# Tuning a minibinder against a Shewanella chalcone isomerase domain-containing protein

Target, the Shewanella protein or one domain of it: MAITSASKALKRLSGALLLVALGSFTGAAISADNPLDGMHRVGKGKMNWLWLELYHASLFTVDGQYQHGRYPQALEIQYSRDIEAKDLLDATGSEWQKQGLNEAQVKAFLAKLAPLWVDVQRGDTLLLVASDESHGEFFHNGQSLGKVNDTGLMQAFLGIWLRDDTSEPTLRAQLLGETSCDC

Starting design, a 63-residue minibinder: FDNMPDSIATIKILIKINYRELAAYQNAPEQSEDVQGMIELTKEVLSHLKALLAKKEREAAAQ

The site on the target spans a stretch rich in aromatic and aliphatic residues (W49, L50, W51, L52, L54), a charged loop (R81, D82, E84) and a helical face (D87, D90, A91, S94, K98). The binder meets it with two helices and an N-terminal loop.

Nothing here was tested at the bench: all structures and effects on binding are model predictions. Each variant is built on the incumbent, the best design so far, and compared with it. Mutations always refer to the binder.

## 1. I17T

Predicted affinity falls sharply with I17T. In helix 1, I17 rests against the target's R81, and threonine keeps that contact. The contacts alone do not explain the loss, though a smaller, more polar side chain probably buries less nonpolar surface.

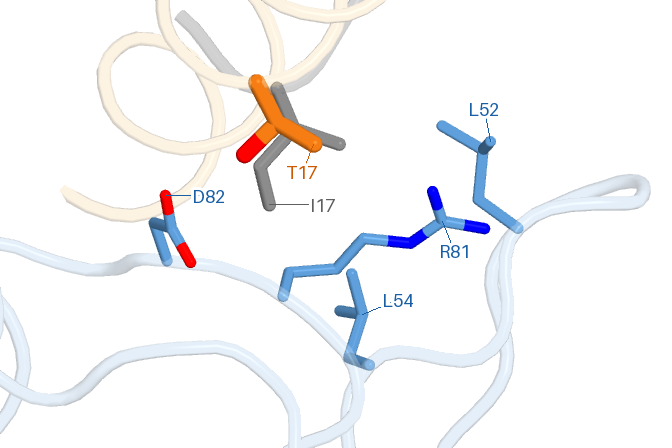
I17T beside target L52, L54, R81 and D82, with the old side chain gray, the new one orange and target residues blue. These views use one predicted model apiece and draw its polar contacts as dashes; a bond that most other predictions lack is treated as absent in the text.

## 2. P5W+S7L

P5W+S7L is predicted to be very damaging. In the incumbent's N-terminal loop, P5 lies against target W49 and S7 hydrogen-bonds to target S94. The variant cannot be placed reliably on the target, so its contacts are unknown, and either mutation could be responsible.

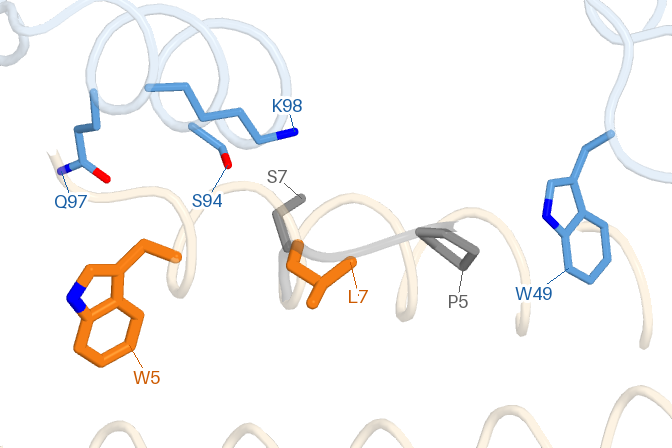
P5W+S7L overlaid on the earlier design's pose, with target W49, S94, Q97 and K98.

## 3. D2E+L41Y

D2E+L41Y is expected to hurt. Loop position 2 has no lasting contact with the target as either acid. In helix 2, Y41 keeps the leucine's contact with target W51 and also reaches target I3, so an added contact need not mean a better design.

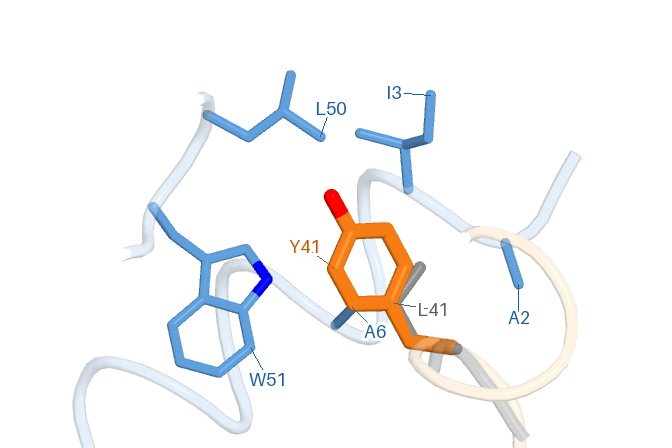
L41Y near target I3, L50 and W51, with the old binder overlaid on the new pose.

## 4. R20K+T42I

R20K+T42I is predicted to be advantageous. In helix 1, R20 hydrogen-bonds to the backbone of target D82, whereas K20 forms a salt bridge with that residue's side chain. In helix 2, T42 has no steady partner, while I42 grazes target W51. Charge pairing and extra nonpolar contact are both plausible contributors, and both mutations enter the new incumbent.

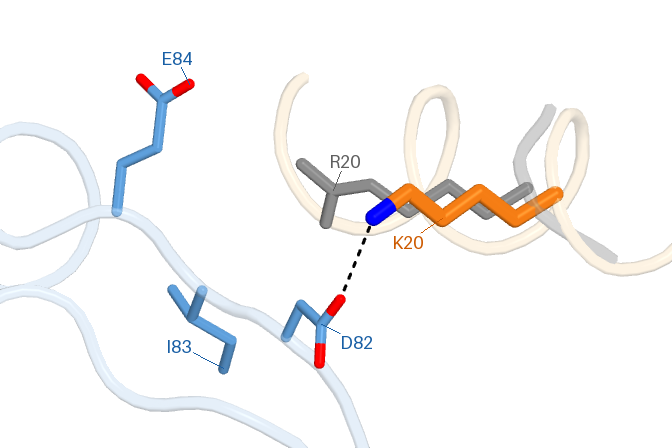
R20K beside target D82, I83 and E84.

## 5. I13H

I13H makes a far poorer predicted binder. I13, in helix 1, sits against target D87; with histidine, no dependable binding arrangement emerges. Although its partner is an acid, this position seems to need isoleucine's shape and nonpolar surface more than a polar ring.

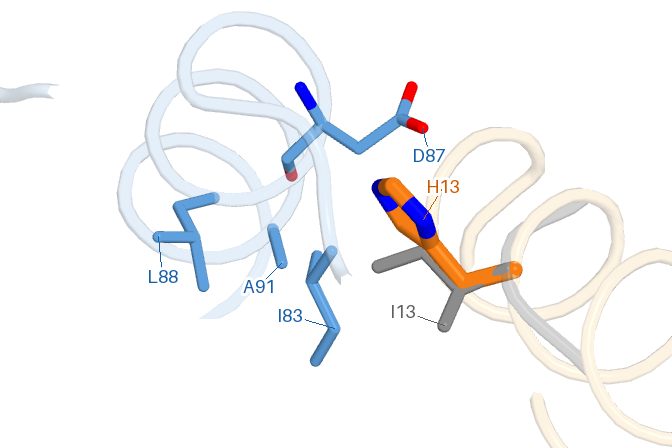
I13H overlaid on the earlier design's pose, with target I83, D87, L88 and A91.

## 6. L41Y

On its own, L41Y is predicted to be tolerated, with no clear gain. Tyrosine meets target W51 as leucine does, and nearby contacts reshuffle: binder N18 gains a hydrogen bond to W51, for instance, while binder V45 loses touch with it. This hints that D2E contributed to the loss in variant 3, although the background has since changed. The incumbent keeps L41.

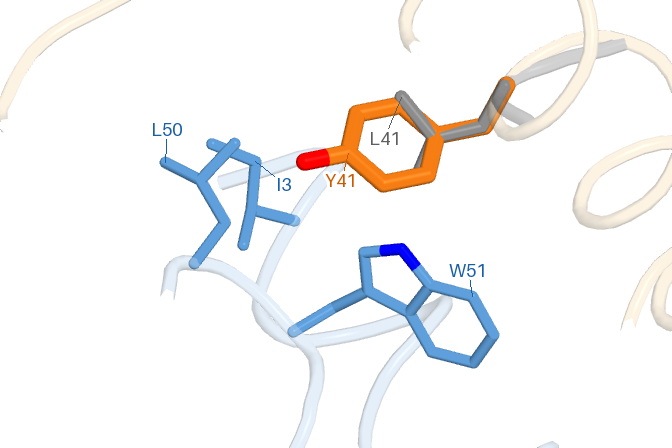
L41Y near target I3, L50 and W51, with the old binder overlaid on the new pose.

## 7. K16F+N18T

K16F+N18T is expected to hurt badly. K16, in helix 1, forms salt bridges with target E84 and D87; phenylalanine cannot, and merely brushes target D82. Position 18 makes only faint contacts around target W49 and L52, before and after. The lost charge pairing is the likelier cause.

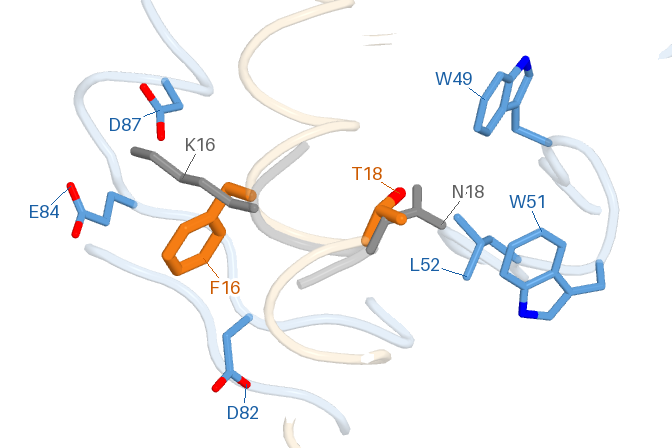
K16F+N18T with target W49, W51, L52, D82, E84 and D87.

## 8. S7I+I13G

With S7I+I13G, predicted affinity falls steeply. In this incumbent, S7 lightly touches target S94 and K98, and I13 leans on target D87. The variant's placement is too uncertain to interpret, but glycine removes a packing side chain and tends to destabilize helices, while isoleucine adds bulk to the loop.

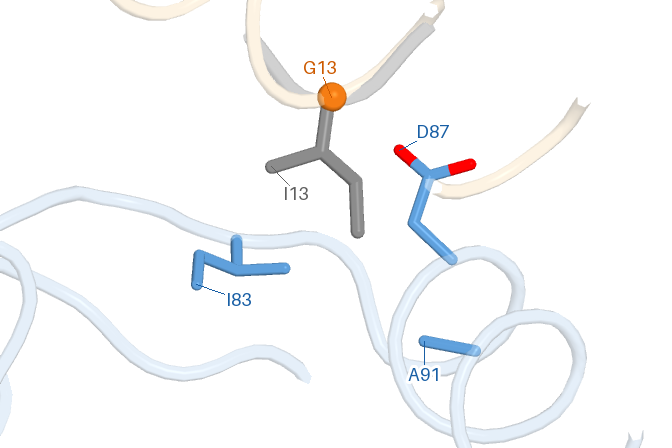
I13G overlaid on the earlier design's pose, with target I83, D87 and A91.

## 9. S7L

S7L alone is predicted to be highly harmful. Serine's contact with target S94 and K98 is light, yet replacing it leaves the model unsure how the binder sits. A small polar residue appears to suit this spot, and S7L could by itself account for variant 2.

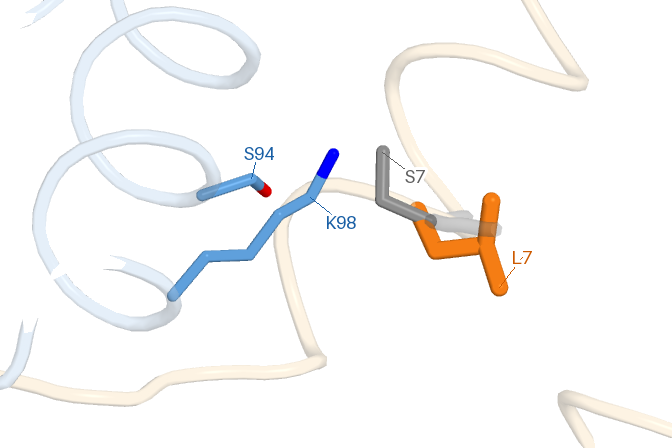
S7L overlaid on the earlier design's pose, with target S94 and K98.

## 10. I13F+L41K

I13F+L41K is a much poorer predicted binder. F13 keeps the contact with target D87 and reaches I83, while K41 still lies against target W51. However, the binder shifts: its L14 leaves target L54, and its K20 loses the salt bridge to D82. The larger ring may push helix 1 out of place, though the new charge at 41 could also matter.

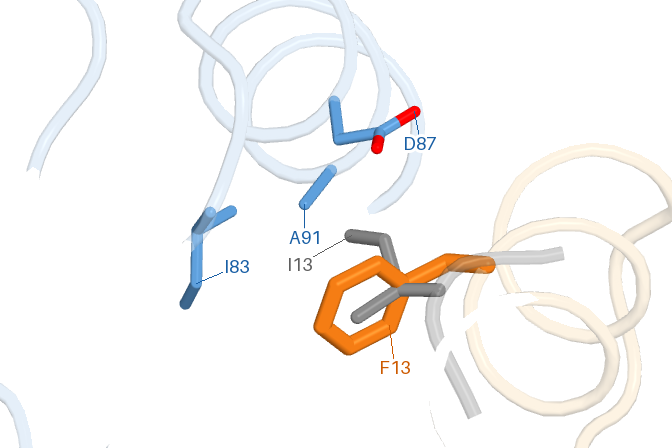
I13F beside target I83, D87 and A91.

## 11. P5L+L14V

P5L+L14V is expected to hurt. L5 touches target W49 as proline does. In helix 1, L14 spans target W49 and L54, but the shorter valine reaches only W49. The loop also rearranges, with binder N3 trading its backbone hydrogen bond to W49 for one to target S167. Lost reach and lost proline rigidity are both possible causes.

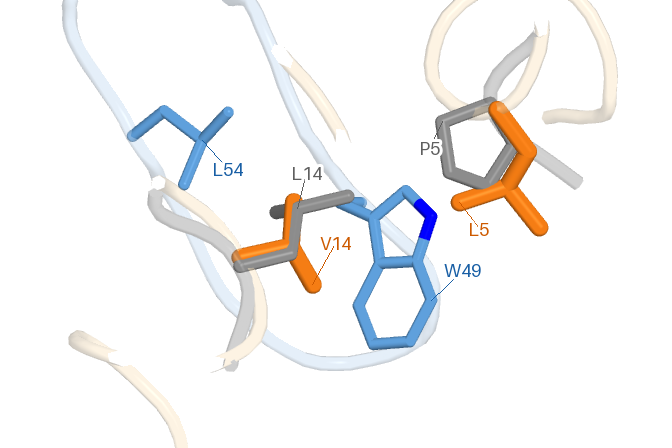
P5L+L14V with target W49 and L54.

## 12. D6Q

Predicted affinity falls with D6Q. In the N-terminal loop, D6 forms a salt bridge with target K98, which neutral glutamine only skims. The negative charge is probably what this position contributes.

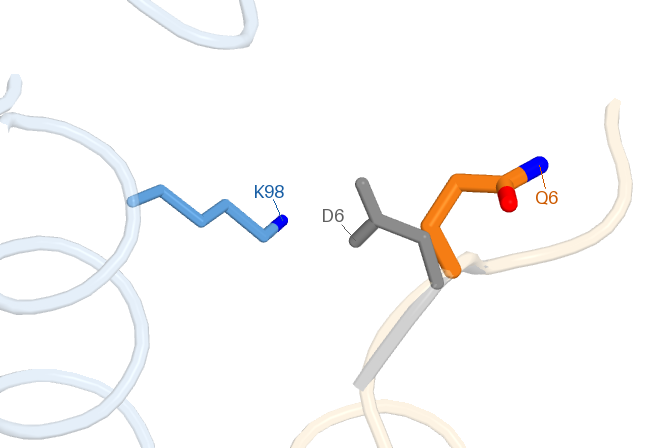
D6Q beside target K98.

## 13. N18L

N18L is predicted to be helpful. In helix 1, N18 makes only glancing contact with target W49, W51 and L52, whereas leucine settles against W51 and L52. A nonpolar side chain of similar size likely fits this greasy surface better than an amide. N18L joins R20K+T42I in the incumbent.

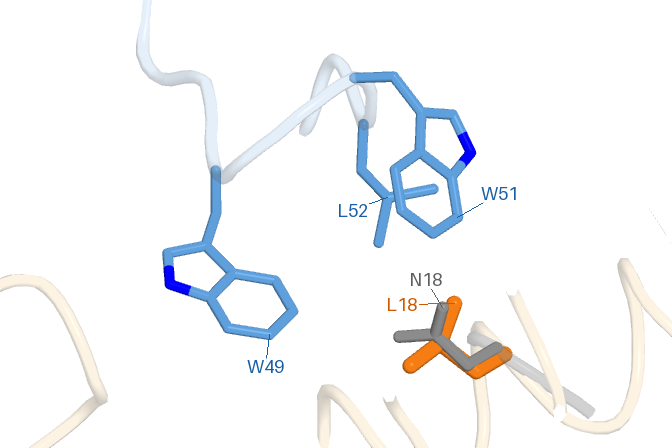
N18L with target W49, W51 and L52.

## 14. K16M+I17E

K16M+I17E is predicted to be severely damaging. Methionine gives up the salt bridges to target E84 and D87. E17 gains one with target R81 but loses isoleucine's contact with target L52, and binder K20 no longer pairs with D82. The new charge pair apparently cannot make up for these losses.

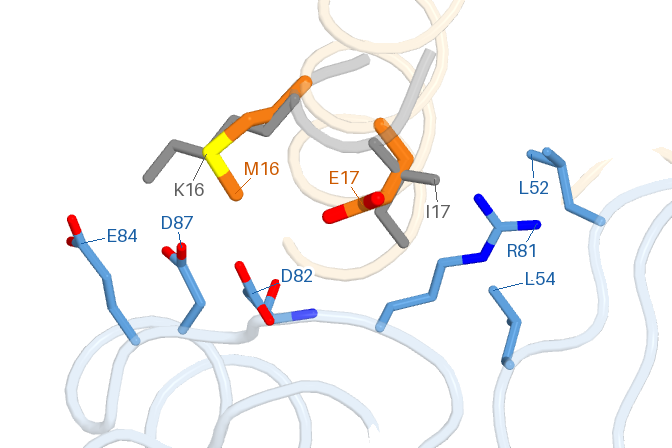
K16M+I17E with target L52, L54, R81, D82, E84 and D87.

## 15. S7Y

S7Y yields a poorer predicted binder. Here S7 hydrogen-bonds to target S94. Tyrosine instead lies along target S94, E95 and K98 and hydrogen-bonds to E95 and S167. These richer contacts do not explain the decline, but it agrees with S7L in suggesting that the position prefers a small residue.

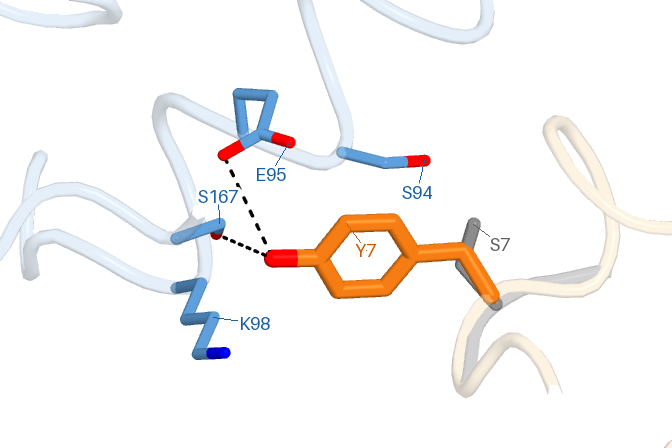
S7Y near target S94, E95, K98 and S167, with the old binder overlaid on the new pose.

## 16. L14W+K16Y

Predicted affinity falls a long way with L14W+K16Y. W14 retains leucine's contacts with target W49 and L54 and adds L52. Y16 rests against target D82, without the salt bridges to E84 and D87. Every replacement of K16 accompanies a large predicted loss, which points to its charge, although none is tested alone.

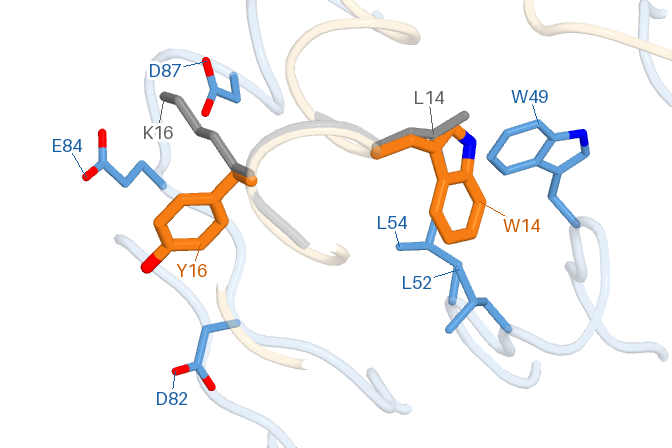
L14W+K16Y with target W49, L52, L54, D82, E84 and D87.

## 17. D6L+V45I

D6L+V45I is predicted to be harmful. L6 abandons the salt bridge with target K98 and turns to target W49, while binder N3 and P5 lose their hold on that tryptophan. In helix 2, I45 keeps valine's contacts with target W49 and W51 but not L50. Given D6Q, the missing charge probably explains at least part of the result.

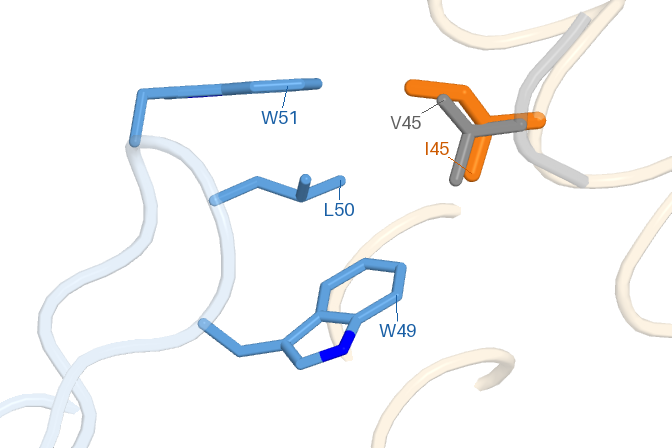
V45I with target W49, L50 and W51.

## 18. E21K

E21K is expected to hurt. In helix 1, E21 hydrogen-bonds to target W51 and forms a salt bridge with target R81. Lysine loses both, touches target L52 and brings a positive charge close to R81, probably turning attraction into repulsion.

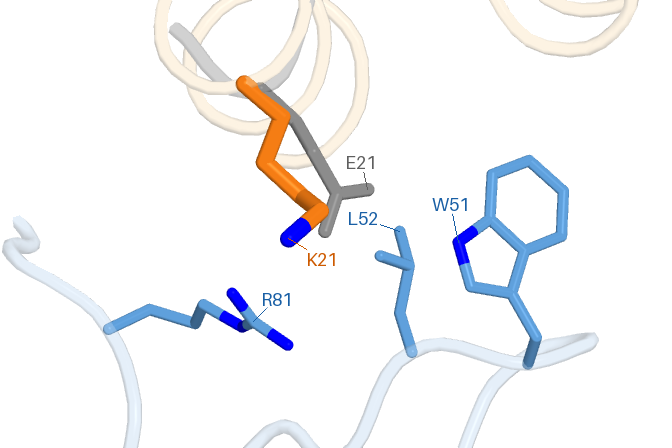
E21K with target W51, L52 and R81.

## The final design

The best design is variant 13, which carries N18L+R20K+T42I: FDNMPDSIATIKILIKILYKELAAYQNAPEQSEDVQGMIELIKEVLSHLKALLAKKEREAAAQ

It is a far better predicted binder than the starting design, and its interface is modelled with confidence.

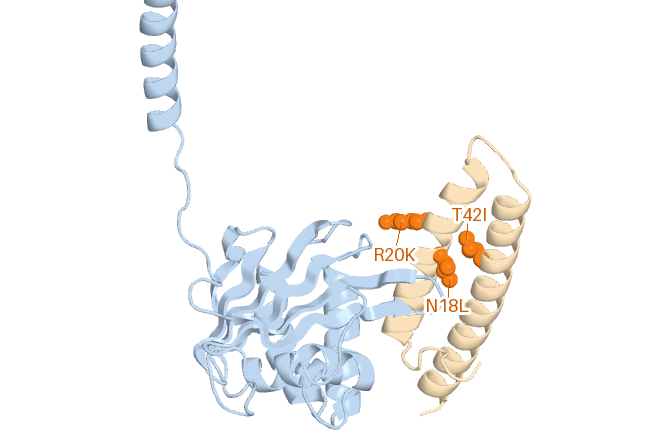
The final complex, with the target pale blue, the binder pale orange and side chains that differ from the start as orange spheres.

## What this target wants from a binder

The predictions favor nonpolar cover for the target's W49 to L54 stretch. Binder P5, L14, V45 and L49 meet W49, while L18, M38, L41, I42 and V45 gather around W51. Leucine is preferred to asparagine at 18, and tyrosine is tolerated at 41. Isoleucine is favored at 13, against target D87, and at 17, against target L52 and R81.

Around this core, the predictions favor complementary charges: binder D6 for target K98, K16 for E84 and D87, K20 for D82, and E21 for R81. Binder position 7 does best as a small serine within hydrogen-bonding reach of target S94.

They argue against bulk at 7, polar or differently sized residues at 13 and 17, loss of charge at 6 or 16, and a positive charge at 21. Extra contacts alone are a poor guide: the predicted gains come from mutations that add nonpolar contact or charge pairing while leaving the existing salt bridges intact.